A single histidine sits among leucine and isoleucine on the helices of this site, a ring that can stack or hydrogen-bond in otherwise greasy surroundings. The target is an archaeal DUF86 domain-containing protein, and the binder is a nanobody.

Target sequence: MAKGEKDKMIDADYLKGRIKEVRESIKELNKFVSKPFDMLTPYEKYAIRYQIIILAEALGSLCLHVAIEEFGYEANSYAECFKYMEEKGLLNTKELIKIVRLRNLLVHRYWIIDDLKIYEAIKEDFESVEELLKNIEERYGIR

Starting nanobody sequence: DVQLQASGGGSVQAGGSLRLSCVASQNVNTFSATGWYRQVPGSQRERVALIAFRRIHYAGSVEGRFTISRDNAKNSIYLQMNNLKPEDSAVYYCRALLSDSYWGQGTQVTVSS

The predicted pose of the binder on its target:
Amino acid sequence: MAKGEKDKMIDADYLKGRIKEVRESIKELNKFVSKPFDMLTPYEKYAIRYQIIILAEALGSLCLHVAIEEFGYEANSYAECFKYMEEKGLLNTKELIKIVRLRNLLVHRYWIIDDLKIYEAIKEDFESVEELLKNIEERYGIR
Amino acid sequence: DVQLQASGGGSVQAGGSLRLSCVASQNVNTFSATGWYRQVPGSQRERVALIAFRRIHYAGSVEGRFTISRDNAKNSIYLQMNNLKPEDSAVYYCRALLSDSYWGQGTQVTVSS
């Protein structure tokens, strides 16, 4: 290790805030995809896009914090961080990596957005994300 | 994409000081982590100083001598390097971490005995 003795300092208030953001975004996304796609207004489609970005950022920031402060690991991307956390037994990465890929599409390639494909991608439940949040809450005594 | 431009390197005698600057193309308070790394030829890039969320981390070899800071109004990250030693000689890179990692082009620091 290039640094001295590991200085583990989890910021529980920071994690709590990110967890709240994740749960709120999932709640909003579940509300929107409970309607058939053809019944979504253009504003609801924009709201879905926004919530995916918020969700990915909150998940990424949460995982980066844990990786750095608990394990001293500096990932080069959210996806790399999720894979590292899976190796540590804290999450299953498949759904989380899909969320980050959707976020990257929305931020970097907005001109090729297909809202139907986005809708279909997020219509599945978010159980693996909730499992991550519960694992983090249990691990660090949050709640 | 984030662009980073590092500057402030140069040659200095042991015991001297340098201040590195890194100007980002966006507001630096939006980064999940940001910091300074250094590399000598043939070695892996190593962390020197990191601002992660609300904490600052330093490599043990530079703690007490180096200070990282940021100026959100100028989109800038700084590394104040005091009491420089020959082993501090390296190319210094700034980094911004969001969904991906972004690196500056590097600035050479050379410390003579």

Residues are counted straight along each chain shown, not by an antibody numbering scheme. The histidine is the target's His65, with Leu64 and Ile68 beside it. Around them lie acidic Glu57, Glu69 and Glu74, basic Arg103, aromatic Tyr14 and Tyr78, and a loop containing Ala75 and Asn76. No one has measured binding here: every structure and every effect described below comes from a structure prediction model.

## Step 1: Ser32Tyr

Position 32 is in the binder's first binding loop, CDR1. Does Ser32Tyr improve binding, or is it a liability?

Prediction: It improves binding, plainly, and becomes the current lead. The model cannot place the starting nanobody on the target with confidence, so Ser32 has no dependable contacts to compare. Tyr32 lies against the target's Tyr14, Leu64, His65 and Ile68, and hydrogen-bonds to His65. A likely reason is that an aromatic ring covers this greasy patch in a way a small serine cannot.

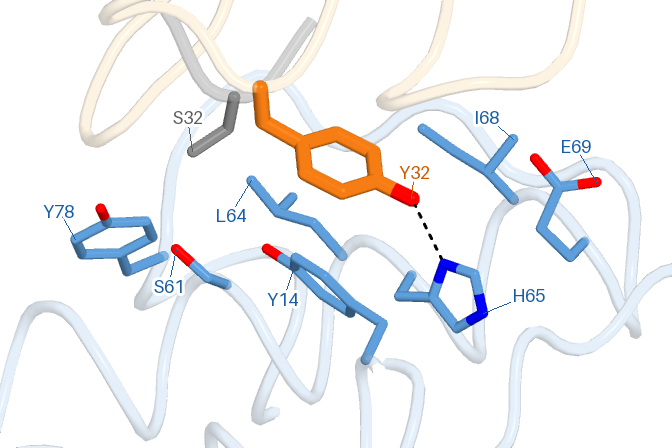
Close-up of Ser32Tyr, with the old side chain gray, the new one orange and target residues including Tyr14, Leu64, His65 and Ile68 blue. These views use one predicted model apiece and draw its polar contacts as dashes; some don't hold up in repeat predictions, and the text doesn't count them.

## Step 2: Leu97Gln

Position 97 is in the third binding loop, CDR3. How does Leu97Gln change binding to the target?

Prediction: It boosts binding, plainly, and the change is carried forward. Leu97 rests on the target's Leu64 and Asn76; Gln97 keeps only Leu64. Meanwhile the binder's Tyr32 shifts. It gives up Tyr14 and its contacts with His65, and instead hydrogen-bonds to Glu57 and Tyr78 and touches Ser61. The contacts do not settle which of these differences matters.

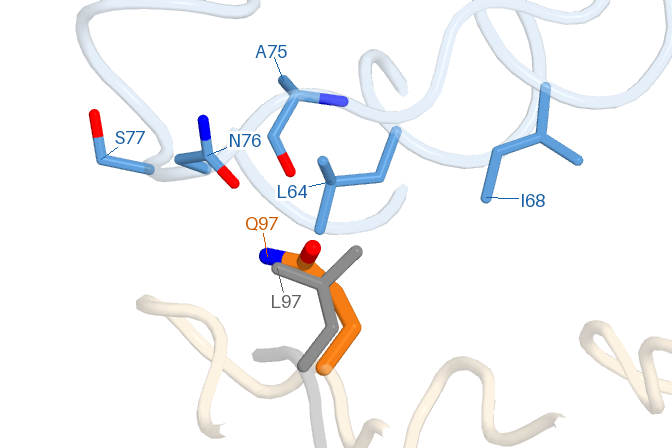
Close-up of Leu97Gln, with target residues Leu64 and Asn76 among those drawn.

## Step 3: Leu98Ile/Ser99Thr

These neighbors are also in CDR3. Would Leu98Ile/Ser99Thr be a gain or a loss for binding to the target?

Prediction: A loss, and a large one, so the current lead stays. In that lead, Leu98 only grazes the target's Leu64 and Tyr78. Ser99 does more: its backbone hydrogen-bonds to the backbone of Tyr78, it rests against Tyr78, and it hydrogen-bonds to Arg103. With both changes, the model finds no placement it trusts. Both swaps look mild on paper, and the contacts cannot say which one does the harm.

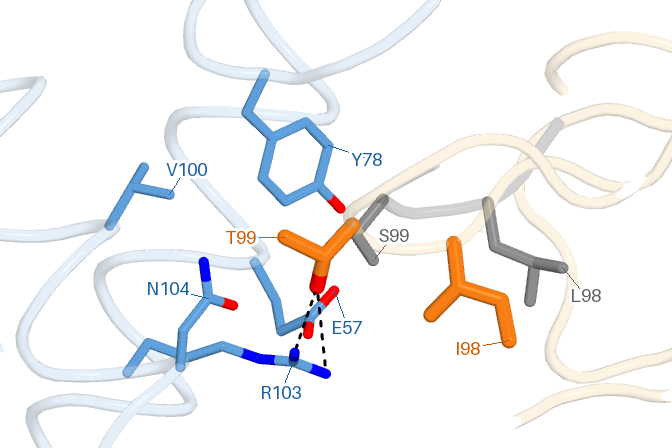
Close-up of Leu98Ile/Ser99Thr, with target residues Tyr78 and Arg103 among those drawn.

## Step 4: Tyr32Lys/Gln97Asn

Here the CDR1 tyrosine and the CDR3 glutamine change together. Does Tyr32Lys/Gln97Asn reduce the binder's affinity for the target?

Prediction: Yes, affinity seems to decrease, and the current lead stays. Lys32 gains a salt bridge with the target's Glu57 and a hydrogen bond to Ser61, and still touches Leu64, but it loses Tyr78. Asn97 gives up Leu64 for faint contact with Glu74 and Ala75, while the binder's Arg95 picks up a hydrogen bond to Asn76. The new salt bridge evidently does not make up the difference; losing the aromatic ring may be part of the cost, though the paired change at 97 leaves that open.

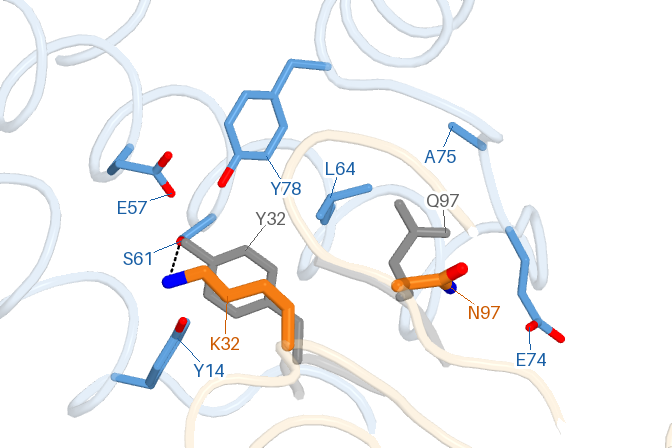
Close-up of Tyr32Lys/Gln97Asn, with target residues Glu57, Ser61, Leu64 and Tyr78 among those drawn.

## Step 5: Phe53Tyr

Position 53 is in the second binding loop, CDR2. Does Phe53Tyr improve binding, or is it a liability?

Prediction: Neither; it's about neutral, and the current lead is kept. Phe53 lies on the target's Tyr14, Leu64 and His65, whereas Tyr53 keeps only Tyr14. The binder's Tyr32 swings back to Tyr14 and His65, leaving Glu57, Ser61 and its hydrogen bond to Tyr78. One aromatic ring seems to cover what the other gives up, which may be why the result barely moves.

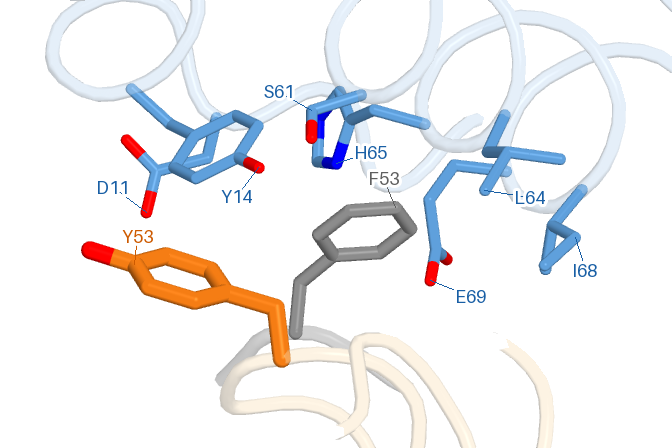
Close-up of Phe53Tyr, with target residues Tyr14, Leu64 and His65 among those drawn.

## Step 6: Ser99Asp

Back in CDR3, a negative charge is placed near the target's Arg103. How does Ser99Asp change binding to the target?

Prediction: It erodes binding, plainly, and the current lead stays. This is surprising from the contacts alone. Asp99 keeps the backbone hydrogen bond and the contact with Tyr78, and turns the hydrogen bond to Arg103 into a salt bridge. The binder's Phe53 even reaches Ile68. Nothing in these contacts explains the drop, a reminder that an added salt bridge is no guarantee.

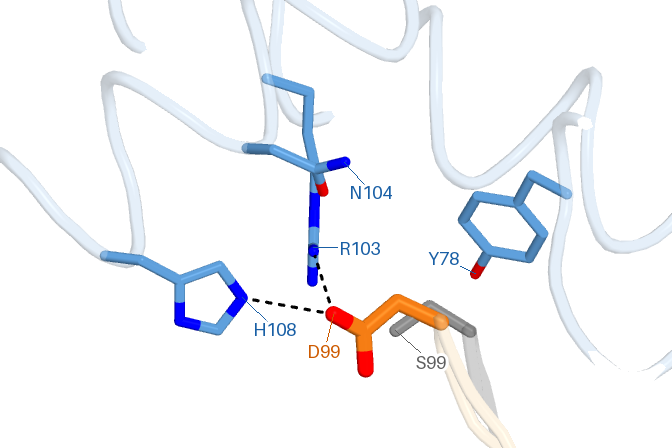
Close-up of Ser99Asp, with target residues Tyr78 and Arg103 among those drawn.

## Step 7: His57Arg/Ser99Ala

One change is in CDR2, the other in CDR3. Would His57Arg/Ser99Ala be a gain or a loss for binding to the target?

Prediction: A gain, a plain one, and both changes are carried forward. His57 hydrogen-bonds to the target's Glu69; Arg57 forms a salt bridge with it. Ala99 drops the hydrogen bond to Arg103 but keeps its backbone hydrogen bond and contact with Tyr78. Elsewhere, the binder's Leu50 and Phe53 now touch Ile68, and Ser101 touches Asn76. Arginine's firm positive charge suits acidic Glu69, which may help, but the two changes are not tested apart.

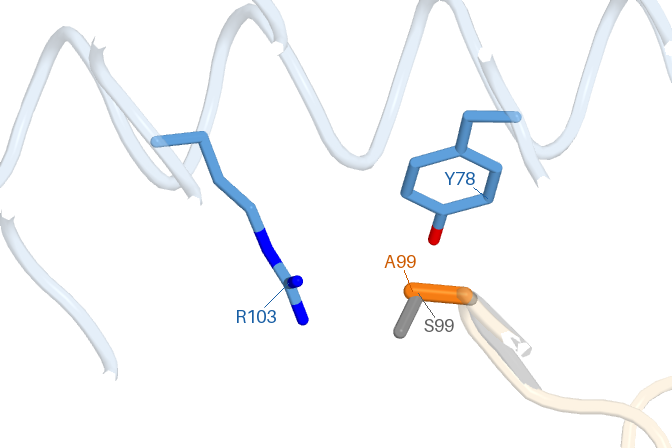
Close-up of the Ser99Ala part of the pair, with target residues Tyr78 and Arg103.

## Step 8: Arg54Gly/Ser101Ala

Again CDR2 and CDR3 change together. Does Arg54Gly/Ser101Ala reduce the binder's affinity for the target?

Prediction: No, affinity seems to increase, plainly, and the pair joins the current lead. Arg54 has a salt bridge with the target's Asp11; Gly54 has no lasting contact. Ala101 loses the side chain's hydrogen bond to Asn76 but keeps the backbone one and still rests on that residue. The binder's Arg95 gains a hydrogen bond to Asn76. On balance the listed contacts do not account for the gain, and neither change can claim it alone.

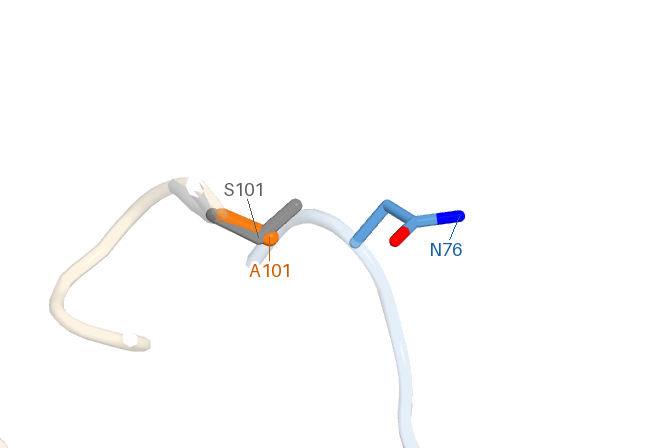
Close-up of the Ser101Ala part of the pair, with target residue Asn76.

## Step 9: Arg95Ile

Arg95 sits at the start of CDR3. In the current lead it forms a salt bridge with the target's Glu74 and hydrogen-bonds to Asn76 and to the backbone of Ala75. Does Arg95Ile improve binding, or is it a liability?

Prediction: It's a liability, and a large one; the current lead stays. With Ile95 the model has no placement it trusts. The likely reason is that isoleucine carries no charge to answer Glu74 and cannot replace the side chain's hydrogen bonds.

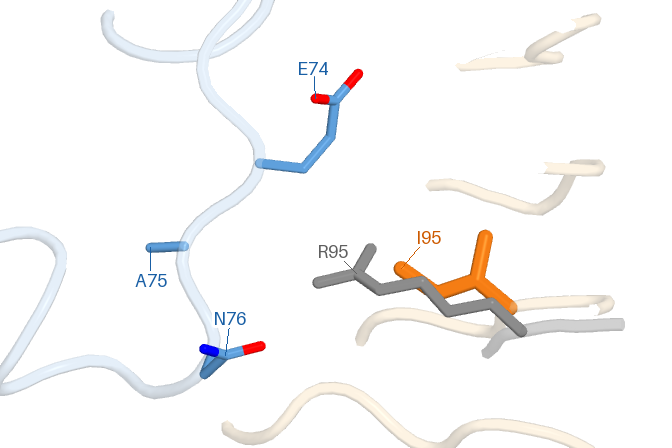
Close-up of Arg95Ile, with target residues Glu74, Ala75 and Asn76.

## Step 10: Arg95Phe/Ala99Ile

The same arginine changes again, this time with Ala99. How does Arg95Phe/Ala99Ile change binding to the target?

Prediction: It erodes binding severely, and the current lead stays. The model again loses its confident placement, so neither Phe95 nor Ile99 has contacts worth reading. Phenylalanine, like isoleucine, brings no charge for Glu74, which probably contributes. Whether the bulkier side chain at 99 adds to the damage cannot be separated here.

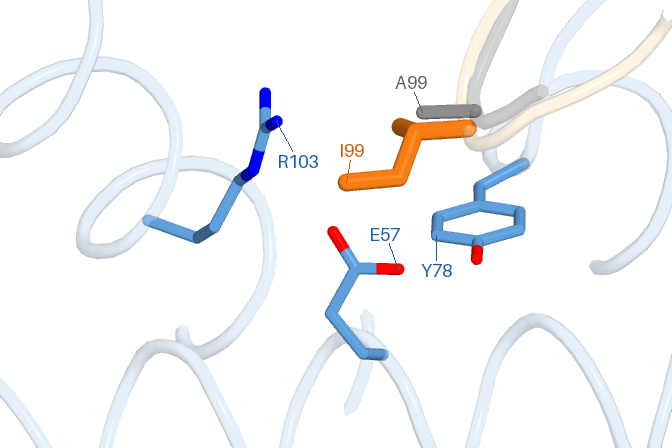
Close-up of the Ala99Ile part of the pair, with target residues Glu57, Tyr78 and Arg103.

## Step 11: Arg95Pro

Now position 95 changes alone. Would Arg95Pro be a gain or a loss for binding to the target?

Prediction: A loss, again large, and the current lead stays. Pro95 holds no lasting contact with the target, so the links to Glu74, Ala75 and Asn76 disappear. The disturbance reaches CDR2 too: the binder's Leu50 leaves Ile68 and Arg55 loses its salt bridge with Glu69, while Phe53 gains only a contact with Glu69. Missing positive charge is again the simplest inference.

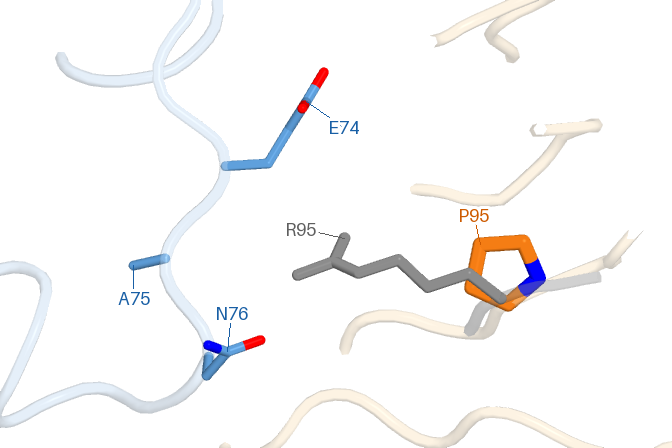
Close-up of Arg95Pro, with target residues Glu74, Ala75 and Asn76.

## Step 12: Phe53Thr/Arg55Gln

Both positions are in CDR2. Does Phe53Thr/Arg55Gln reduce the binder's affinity for the target?

Prediction: Yes, affinity seems to decrease by a large margin, and the current lead stays. Phe53 covers the target's Tyr14, Leu64, His65 and Ile68; Thr53 keeps Tyr14 and His65, adding a hydrogen bond to His65. Arg55 touches Met9 and has a salt bridge with Glu69; Gln55 keeps only Met9. The pair gives up both greasy cover and a charge match, a plausible cause, though the share of each is unknown.

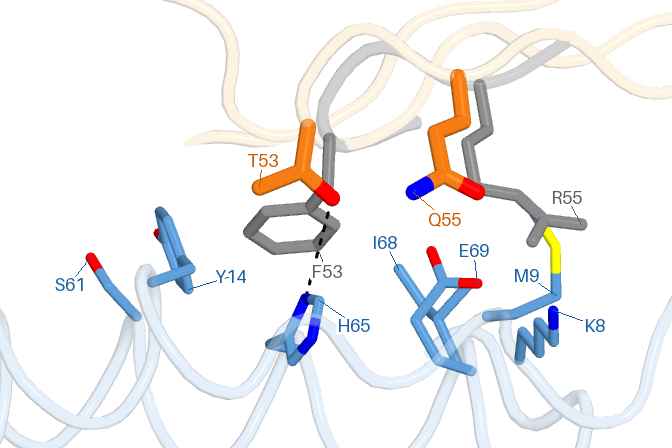
Close-up of Phe53Thr/Arg55Gln, with target residues Met9, Tyr14, His65, Ile68 and Glu69 among those drawn.

## Step 13: Tyr32Phe

This change removes only the hydroxyl group from the CDR1 tyrosine. Does Tyr32Phe improve binding, or is it a liability?

Prediction: Neither; it's about neutral, and the current lead is kept. Tyr32 hydrogen-bonds to the target's Glu57 and Tyr78 and rests on Ser61, Leu64 and Tyr78. Phe32 loses both hydrogen bonds but keeps all three of the other contacts. The inference is that the ring matters more here than the hydroxyl.

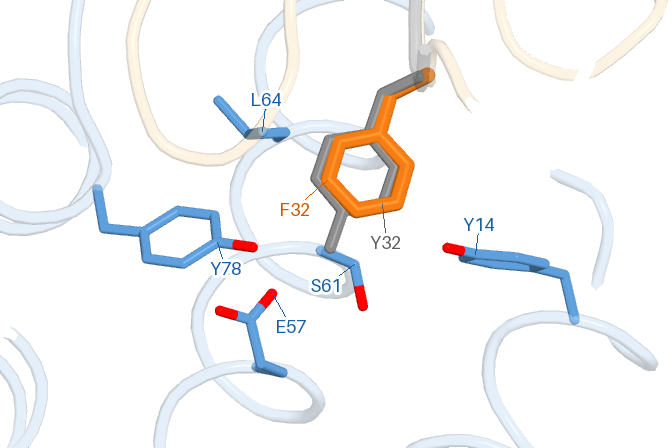
Close-up of Tyr32Phe, with target residues Glu57, Ser61, Leu64 and Tyr78 among those drawn.

## Step 14: Asp100Glu/Ala101Met

These neighbors are near the end of CDR3. How does Asp100Glu/Ala101Met change binding to the target?

Prediction: It erodes binding, plainly, and the current lead stays. The direct contacts hardly differ. Residue 100 merely skims the target's Asn76 and Ser77 either way, and residue 101 keeps its backbone hydrogen bond and its contact with Asn76. The binder's Arg47 also touches Glu74. These contacts do not explain the loss, and the two changes are not separated.

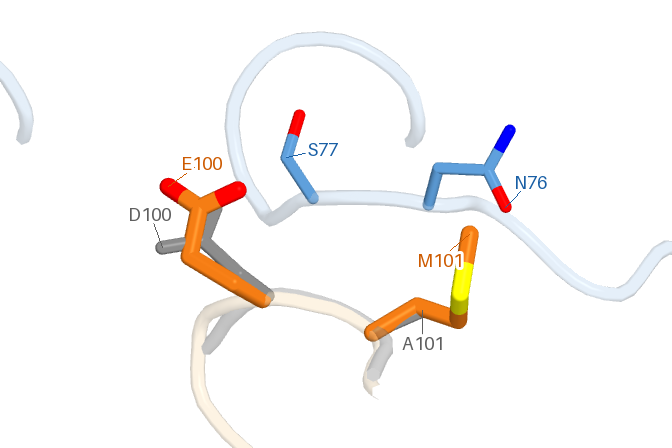
Close-up of Asp100Glu/Ala101Met, with target residues Asn76 and Ser77.

## Step 15: Arg95Tyr/Ala99Trp

Two large aromatic side chains enter CDR3. Would Arg95Tyr/Ala99Trp be a gain or a loss for binding to the target?

Prediction: A loss, a large one, and the current lead stays. The model no longer settles on a placement. Tyr95 can hydrogen-bond in principle but lacks arginine's positive charge, which may again be the problem. Trp99 may add trouble through its bulk, but this pair cannot show it.

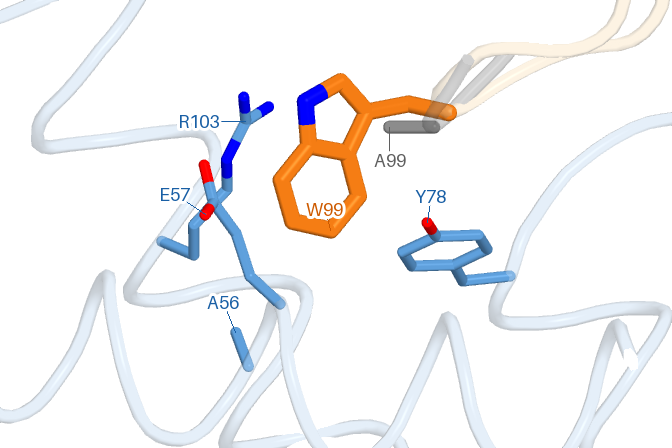
Close-up of the Ala99Trp part of the pair, with target residues Glu57, Tyr78 and Arg103 among those drawn.

## What this target wants from a binder

The overall best is the lead formed in Step 8, predicted to be far better than the start.

Final nanobody sequence: DVQLQASGGGSVQAGGSLRLSCVASQNVNTFYATGWYRQVPGSQRERVALIAFGRIRYAGSVEGRFTISRDNAKNSIYLQMNNLKPEDSAVYYCRAQLADAYWGQGTQVTVSS

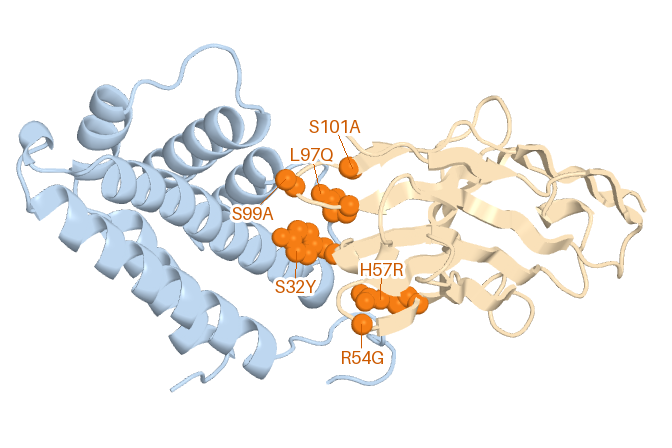
The whole final complex, with the target pale blue, the binder pale orange and the side chains that differ from the start shown as orange spheres.

The predictions favor arginine at position 95 most clearly. It answers the target's Glu74 and reaches Ala75 and Asn76, and every replacement fares far worse, including isoleucine and proline on their own.

Positions 32 and 53 favor aromatic rings over the patch around Leu64 and His65. Tyrosine and phenylalanine score about alike at each; lysine at 32 and threonine at 53 do worse, but only alongside other changes.

Positive charge at 55 and 57 suits Glu69, though both were tested only in pairs. In the final model, Arg47 also pairs with Glu74, but it was never changed.

In CDR3, glutamine is favored over leucine at 97. Small residues fit the predictions at 99 and 101, where backbone hydrogen bonds to Tyr78 and Asn76 persist. Aspartate at 99 is worse than serine even with its salt bridge to Arg103; the evidence against larger residues at 99 and 101 comes only from paired changes.

So the predictions advise against giving up the charge at 95, stripping the rings from CDR1 and CDR2, or counting on a new salt bridge to pay for itself.